# Reading the interface of a minibinder against a DUF952 protein

The target is a DUF952-domain-containing protein from the fungal family Dacrymycetaceae. Its site combines an exposed strand edge with a neighboring loop and helix, and the design facing it is a 93-residue minibinder. All structures and effects on binding described here come from computation rather than laboratory measurement.

Target sequence: MSEPTPAPSYIYKILPTAPPTPLPDVFPLSELDRNDGFIHLSVHSQLLRTLSRFFADSEEVSLLKVDYPTVKPQIKWETIKSGEVFPHLYRDLTASDVASWKTLTRRTPGSSGSSNSGWEGALEQSVTEGWLE

Starting binder sequence: SAKTLFKTESDGTSLTVAASEKTGLGFVIFRAASGSVEGLTLKMSAEELQALLEYVQKEYANATPEEMEEFYKEAEKANEERRKKRLALLAQQ

Co-folded model of the target and the binder:
Amino acid sequence: MSEPTPAPSYIYKILPTAPPTPLPDVFPLSELDRNDGFIHLSVHSQLLRTLSRFFADSEEVSLLKVDYPTVKPQIKWETIKSGEVFPHLYRDLTASDVASWKTLTRRTPGSSGSSNSGWEGALEQSVTEGWLE
Amino acid sequence: SAKTLFKTESDGTSLTVAASEKTGLGFVIFRAASGSVEGLTLKMSAEELQALLEYVQKEYANATPEEMEEFYKEAEKANEERRKKRLALLAQQ
Repeated sequence: MSEPTPAPSYIYKILPTAPPTPLPDVFPLSELDRNDGFIHLSVHSQLLRTLSRFFADSEEVSLLKVDYPTVKPQIKWETIKSGEVFPHLYRDLTASDVASWKTLTRRTPGSSGSSNSGWEGALEQSVTEGWLE
Repeated sequence: SAKTLFKTESDGTSLTVAASEKTGLGFVIFRAASGSVEGLTLKMSAEELQALLEYVQKEYANATPEEMEEFYKEAEKANEERRKKRLALLAQQ
């Protein structure tokens, strides 16, 4: 499957907790990444669905902003069962791959929040701040 | 571990500039009063970063009121340019 056009400048790793300071030389694999044999990453547009599906009960996650040109040689864009194409990294993720990281706190859903998992507001704020690209 | 090169704290917020002893990379950690945290990787060695910090501290300590006003104007201009670029990028989405 093919890389998006235009290619992203950054892709993102979702961590369930904040990474250590300083960032580790090599990030530990999650159980899912270890079992699948590659590191699961997301483009900006995929974050809301992923957070809403797999982190709906979490109040806080962390995002690693990964420099796409640096990792691109080991990225495969692969179609998952749903038909959507995701970037998969076929090597370890290192501190030097990460341009920035931040904590992301889920916002309280609005009074009409039947369609909102609480992550949409947090992501919109990060876009407004210029962090998510 | 890391070597802290500069840290400032005010009203529950903090900014730390440091370098990783293992990777040699400079980084910034910002902690907001809310408890949120942001990290930024710098493409600078610890030595380069230390030299920059020492230069800024020296210039700041010796600045005249006129020099401080000029510095402030340049900083505001840089911030405005960054804000314009960010808004333009968001408008493309």

Initially, the binder's fourth strand pairs with target Ala99 through Thr103, while its other strands lie against target Thr21, Pro22 and Ser96. Target residues are always labelled as such; all others belong to the binder. Each variant is made from, and compared with, the baseline, meaning the best design so far.

## The strands and their supporting helices

What happens with alanine in place of Val37, on the fourth strand, and lysine in place of Glu47, in the first helix?

Prediction: A large loss, with no reliable placement of the binder. In the baseline, Val37 rests against target Trp101 and Thr103 and hydrogen-bonds to the latter through its backbone, while Glu47 makes no lasting contact. Either substitution could contribute.

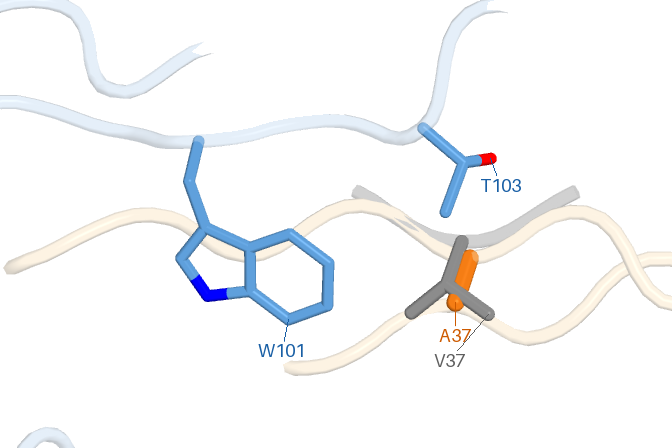
Alanine (new, orange) in place of Val37 (old, gray), beside target Trp101 and Thr103 (blue). These views use one predicted model apiece and draw its polar contacts as dashes; the text follows the consensus of the predictions, so the two can differ.

What does lysine in place of Glu47 do alone?

Prediction: Affinity decreases. Neither side chain holds onto the target, although Thr23 loses its contact with target Asp25. The charge reversal may act indirectly.

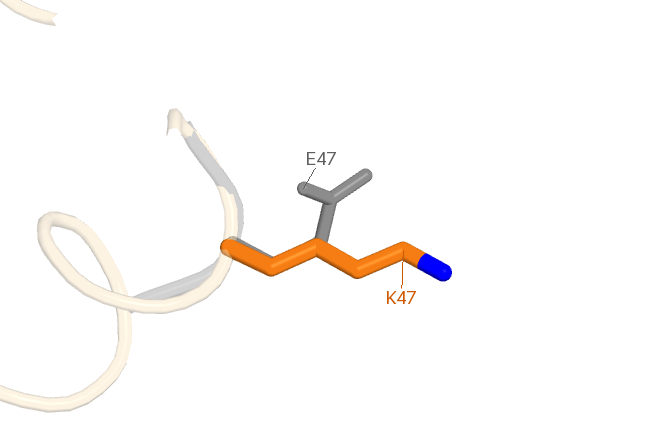
Lysine in place of Glu47, with no target residue near enough to draw.

How about tyrosine in place of Arg31, on the third strand, with methionine in place of Leu89, in the second helix?

Prediction: The pair is predicted to bind worse. Arg31 grazes target Thr21 and tyrosine does not, while position 89 has no persistent partner either way. These contacts explain little.

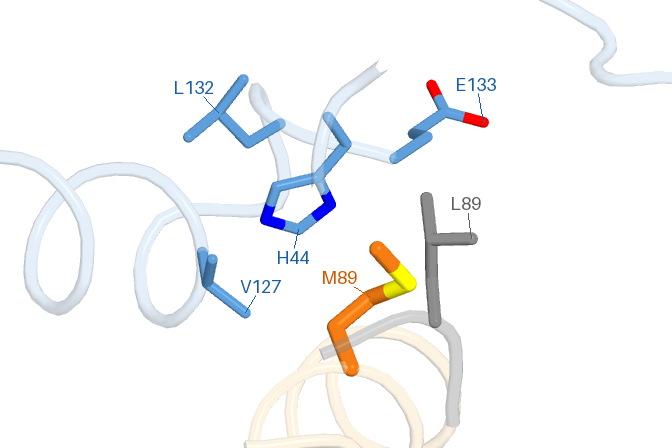
Methionine in place of Leu89 near target His44, Val127, Leu132 and Glu133, with the old binder overlaid on the new pose.

What follows from histidine in place of Ser36 and lysine in place of Val37?

Prediction: Affinity decreases sharply, and no dependable complex emerges. Ser36 only brushes target Thr103, whereas Val37 is closely packed. A long, charged side chain may suit that spot poorly, but histidine's share is unknown.

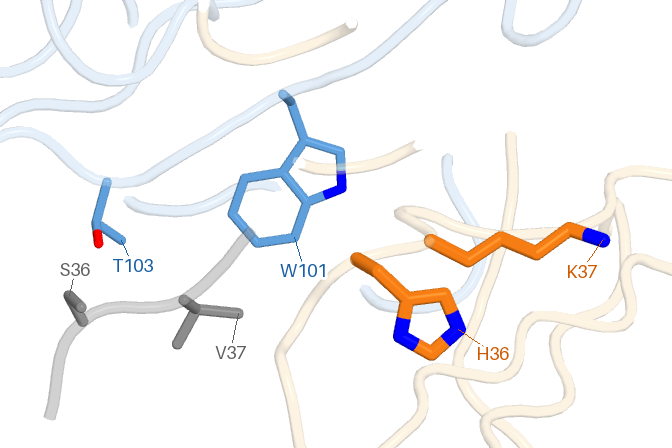
Histidine and lysine in place of Ser36 and Val37, overlaid on the earlier pose beside target Trp101 and Thr103.

What about tyrosine in place of both Val37 and the terminal Gln93?

Prediction: A large loss, leaving the binder's position uncertain. Gln93 has no regular target contact, so suspicion falls on the bulky ring at position 37, which could crowd the paired strands.

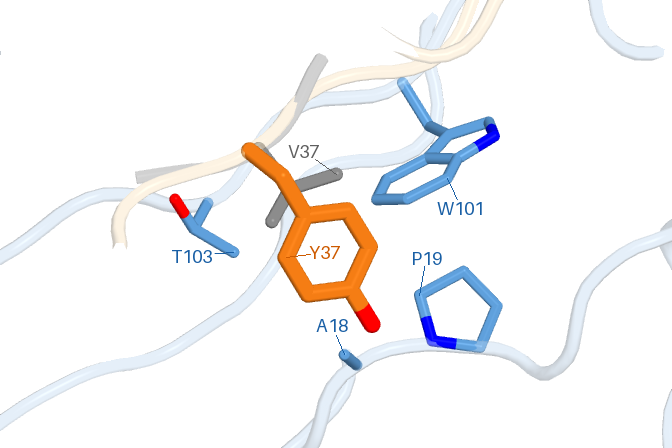
Tyrosine in place of Val37, with target Ala18, Pro19, Trp101 and Thr103.

How does leucine in place of Val37 fare?

Prediction: This variant is predicted to bind far worse, without a convincing pose. Leucine is also nonpolar, so shape probably matters beside target Trp101 and Thr103. Valine is shorter and branches at its beta carbon, a geometry that favors strands.

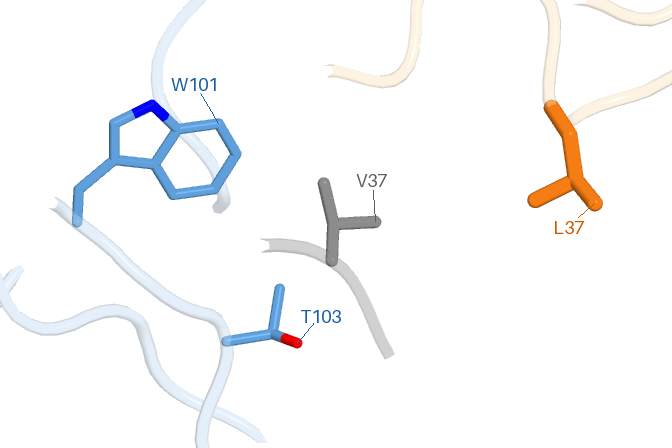
Leucine in place of Val37, overlaid on the earlier pose beside target Trp101 and Thr103.

In the second helix, what comes of isoleucine in place of Arg86 and histidine in place of Leu89?

Prediction: A loss. Arg86's faint contacts with target Thr128 and Gly130 disappear, neither new residue engages the target, and Thr23 leaves target Asp25. The substitutions' effects cannot be separated.

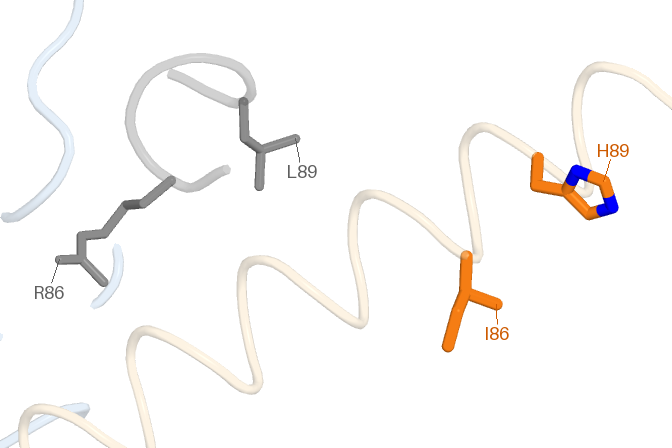
Isoleucine and histidine in place of Arg86 and Leu89, with the old binder overlaid on the new pose.

And lysine in place of Leu25, on the third strand, with glutamine in place of Arg86?

Prediction: Affinity decreases. Leu25's packing against target Ser96 goes, as do Arg86's glancing contacts. The binder shifts and Thr23 parts from target Asp25. Trading a nonpolar contact for a charge may contribute.

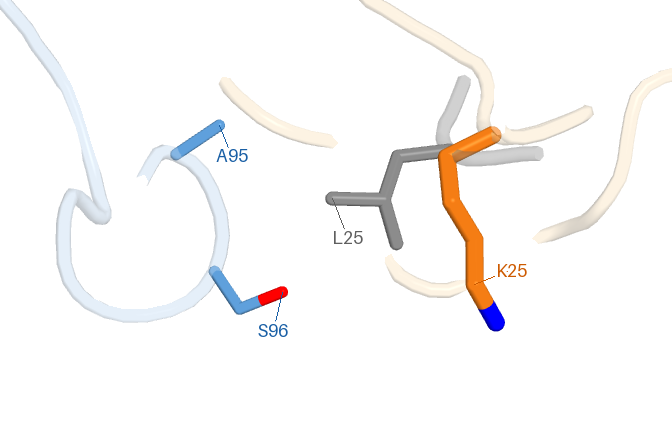
Lysine in place of Leu25, with target Ala95 and Ser96.

What does alanine in place of Val37 do by itself?

Prediction: It is predicted to bind worse, though less severely than when paired with Lys47. Alanine keeps the backbone hydrogen bonds and still meets target Trp101, but no longer packs against target Thr103. Ser20 also loses target Pro22. Alanine seems to fit the space without filling it.

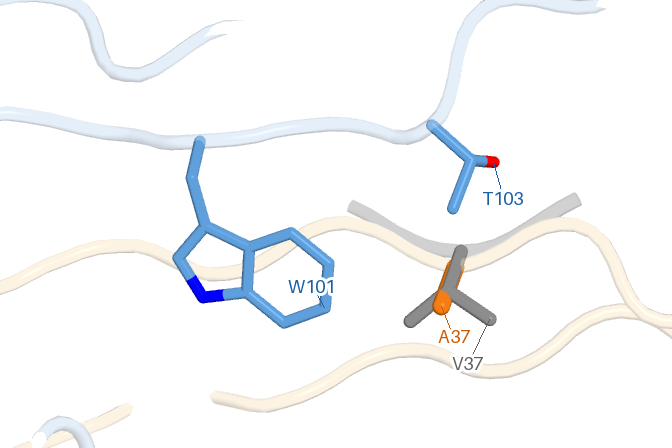
Alanine in place of Val37, with target Trp101 and Thr103.

## Along the paired strand

What results from glutamine in place of Gly39 and asparagine in place of Arg86?

Prediction: A large loss, in a different pose. Gly39's backbone hydrogen bonds to target Ser100 and Trp101 vanish. Glutamine instead lies against target Pro22 and Leu23, bonding to the latter's backbone, while Asn86 skims target Gly130 and Glu133. The original pairing may leave no room for a side chain at position 39, although that substitution is not tested alone.

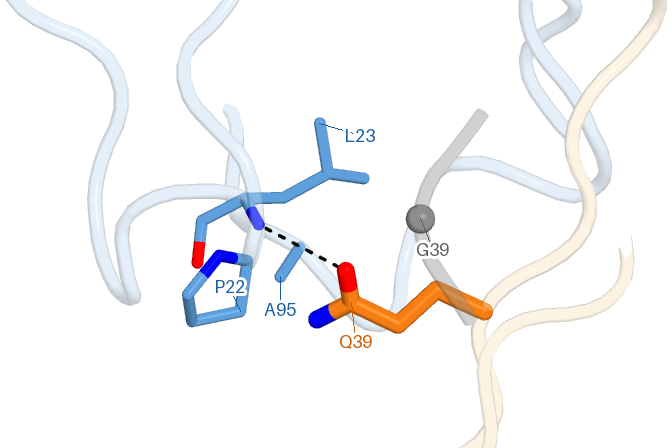
Glutamine in place of Gly39 near target Pro22, Leu23 and Ala95, with the old binder overlaid on the new pose.

How does the design respond to isoleucine in place of Thr41 and, in the second helix, asparagine in place of Leu90?

Prediction: Affinity decreases. Isoleucine keeps the backbone bond and packing with target Ala99 and adds packing against target Leu23 and Val98. However, it lacks the hydroxyl that bonds to the backbone of target Val98. That bond may be worth more than the added packing, though Asn90, newly grazing target Pro69, could also matter.

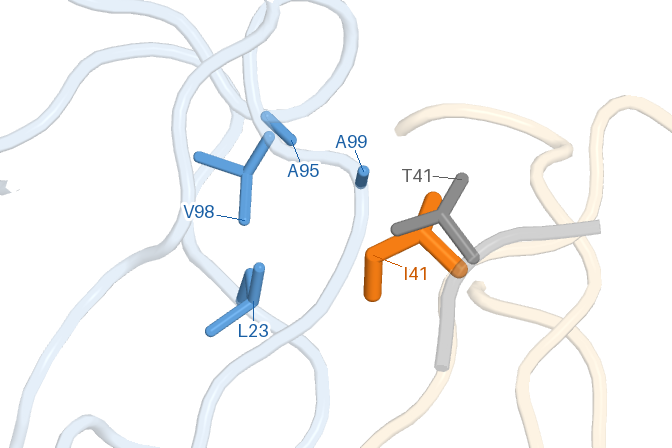
Isoleucine in place of Thr41, with target Leu23, Ala95, Val98 and Ala99.

What happens with aspartate in place of Ser34, in a loop, and tryptophan in place of Glu38, on the fourth strand?

Prediction: A large gain, and both substitutions enter the baseline. Glu38 meets only target Lys102, whereas tryptophan's broad ring also reaches target Glu129 and Trp131. In the second helix, Glu80 and Arg83 gain hydrogen bonds to target Tyr10, and Arg83 also bonds to the backbone of target Ser9. Meanwhile, Gly39 loses its bond to target Ser100, and Thr41 its packing against target Ala99. Position 34 has no consistent partner, making tryptophan the likelier cause.

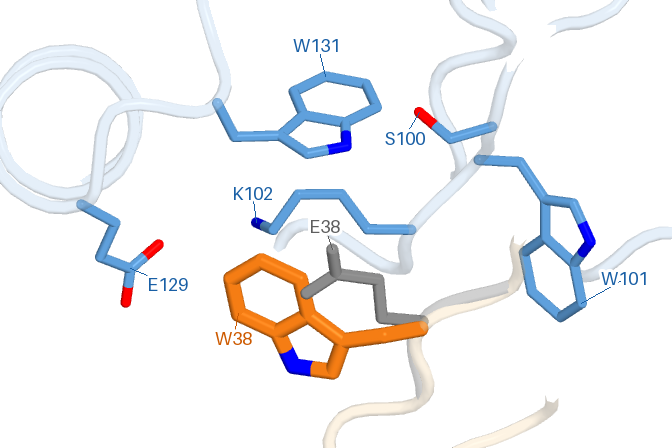
Tryptophan in place of Glu38, with target Ser100, Trp101, Lys102, Glu129 and Trp131.

## The center and rim of the site

What does arginine in place of the loop residue Lys22 do?

Prediction: Affinity is essentially unchanged, so lysine stays. Simple contact with target Asp25 becomes a salt bridge, and Thr41 again packs against target Ala99. Competition from water may limit the charge pair's value.

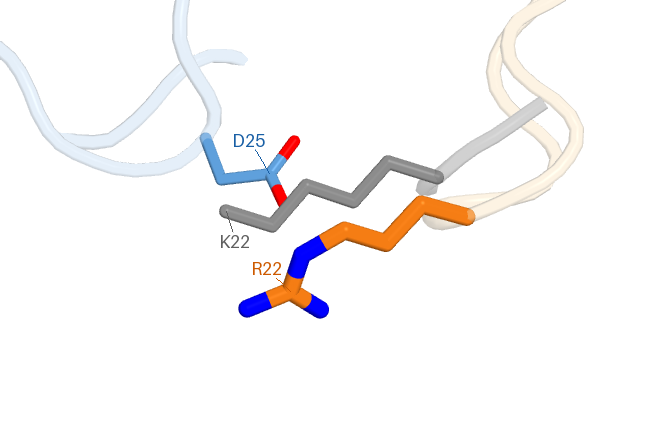
Arginine in place of Lys22, with target Asp25.

What about alanine in place of Val37 together with glutamate in place of Trp38?

Prediction: The variant is predicted to bind far worse. Position 37 stops packing against target Thr103, and position 38 retains only target Lys102. Thr23, Leu25 and Glu80 lose contacts with target Asp25, Ala95 and Tyr10, respectively. New contacts from Ile29, Arg31 and Gly39 evidently do not compensate.

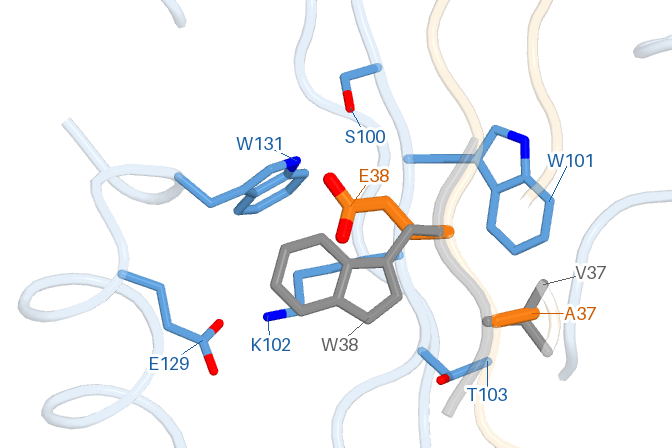
Alanine and glutamate in place of Val37 and Trp38, with target Ser100 through Thr103, Glu129 and Trp131.

And alanine in place of Val37 with Trp38 retained?

Prediction: A loss, though smaller than the preceding one. Alanine again gives up packing against target Thr103, and the same new contacts appear. Trp38 loses target Glu129 and Trp131, and Arg83 its bond to target Tyr10, suggesting that valine helps position the binder. These two variants differ only at position 38, which supports tryptophan's own contribution.

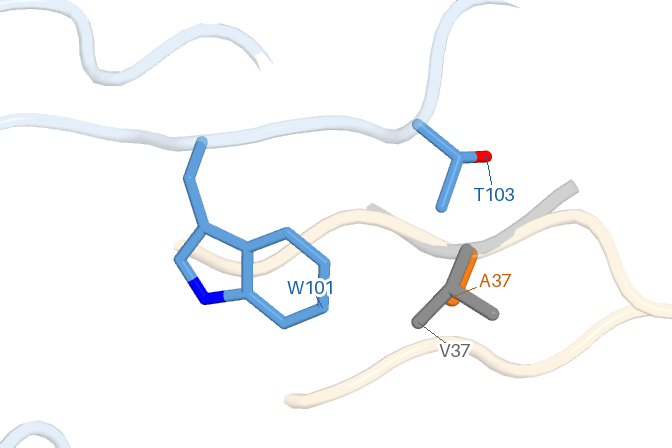
Alanine in place of Val37, beside target Trp101 and Thr103.

At the chain's start, what follows from methionine in place of Ser1?

Prediction: Affinity decreases greatly. Both residues merely brush target Pro22, yet the binder shifts. Glu80 and Arg83 lose their hydrogen bonds to the target's Ser9 and Tyr10 region, while Gly39 and Thr41 regain earlier contacts. The local contacts do not explain the movement.

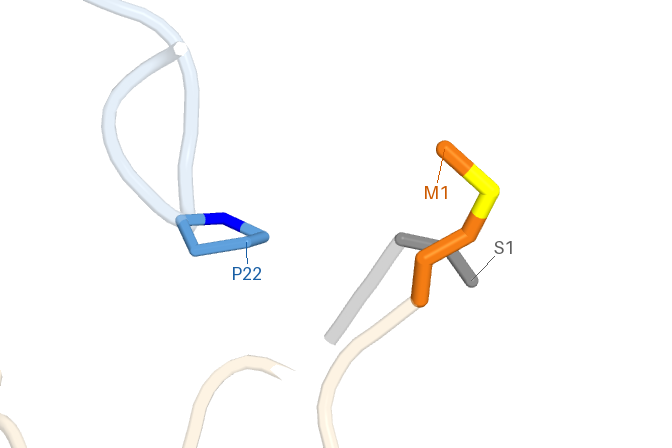
Methionine in place of Ser1, with target Pro22.

How does lysine in place of Ser36, on the fourth strand, fare?

Prediction: It is predicted to bind better and joins the baseline. Where serine hardly reaches target Thr103, lysine lies against target Thr103 and Thr105, plausibly using its long hydrocarbon stem. Ala18 gains target Pro22, and Phe27 gains target Ala95 and Trp101. Thr23 loses target Asp25, and Val37 gives up its packing but keeps its backbone bonds.

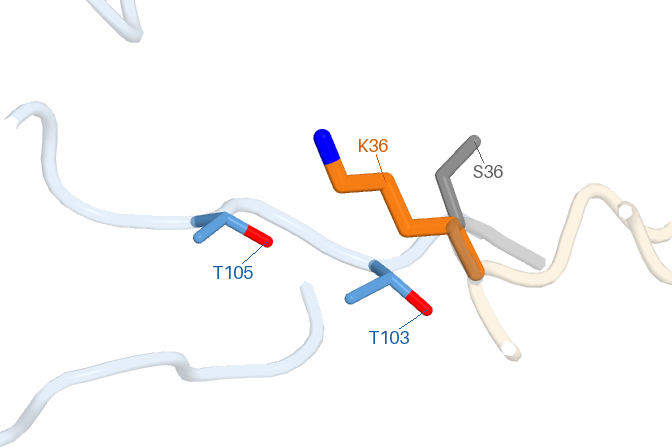
Lysine in place of Ser36, with target Thr103 and Thr105.

What comes of methionine in place of Leu87, in the second helix?

Prediction: No appreciable change, so leucine remains. Flexible methionine turns a marginal contact with target Pro69 into fuller packing, which apparently adds little here.

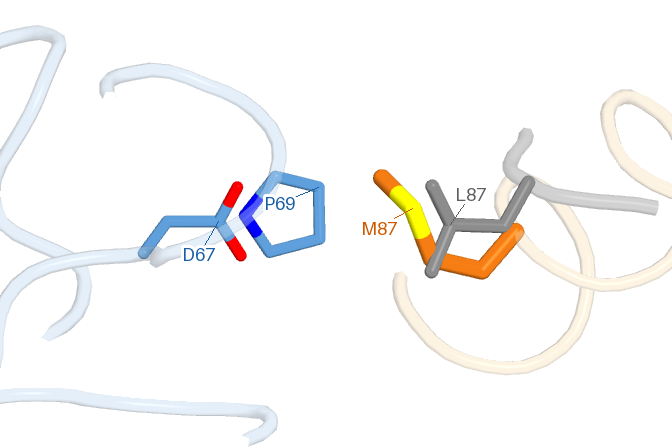
Methionine in place of Leu87, with target Asp67 and Pro69.

What happens with serine in place of Lys36 and glutamate in place of Val37?

Prediction: A large loss. Serine gives up lysine's packing, while glutamate keeps the backbone bonds and adds a hydrogen bond to target Trp101. Contacts with the target's loop rearrange, with Ser20 losing its bond to target Asp25. Undoing the earlier gain probably explains part of the loss, and a charged side chain without beta branching at position 37 may explain the rest.

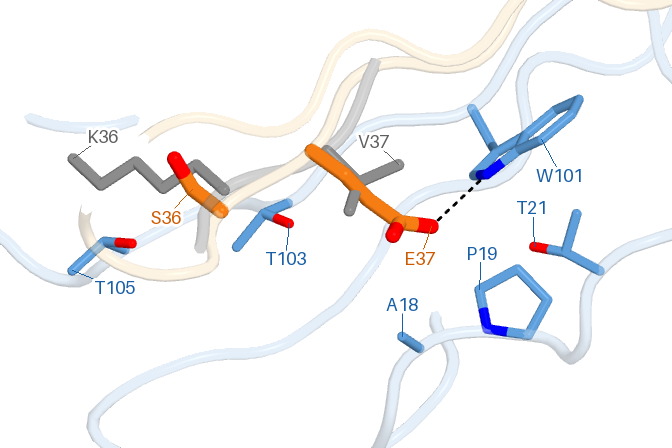
Serine and glutamate in place of Lys36 and Val37, with target residues including Thr21, Trp101, Thr103 and Thr105.

## The whole interface

The best design carries aspartate in place of Ser34, lysine in place of Ser36 and tryptophan in place of Glu38. It is predicted to bind far better than the start, with a confidently modelled interface.

Final binder sequence: SAKTLFKTESDGTSLTVAASEKTGLGFVIFRAADGKVWGLTLKMSAEELQALLEYVQKEYANATPEEMEEFYKEAEKANEERRKKRLALLAQQ

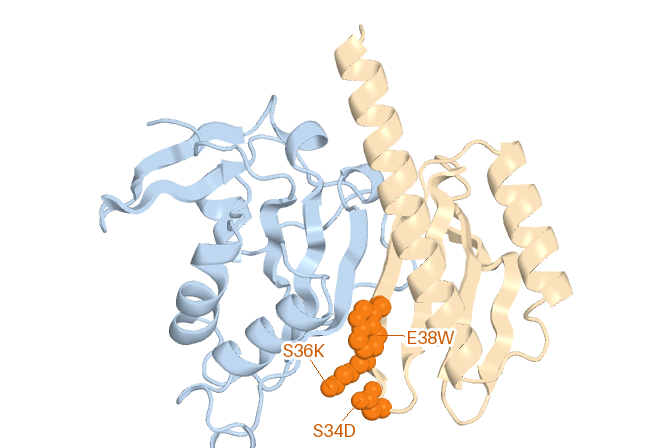
The final complex, with the target pale blue, the binder pale orange and side chains that differ from the start as orange spheres.

The predictions favor a binder strand that pairs with target Ala99 through Thr103. Along it, they prefer a long side chain such as lysine at 36, compact, beta-branched valine at 37, and a broad aromatic at 38. Trp38 covers target Lys102, although its contacts with target Glu129 and Trp131 are absent from the final model. Paired substitutions suggest, less firmly, keeping glycine at 39 and threonine's hydroxyl at 41.

Around that strand, the favored design sets nonpolar Leu25, Phe27 and Ile29 against a surface formed by target Thr21 through Leu23, Ala95, Ser96 and Trp101. Charged Glu80 and Arg83 hydrogen-bond to target Tyr10, and Arg83 forms a salt bridge with target Asp67.

The predictions discourage shrinking, enlarging or charging position 37, and also disfavor methionine at 1 and lysine at 47. An added salt bridge at 22 or closer packing at 87 brings no predicted gain, so a new contact is best judged by what happens across the whole interface.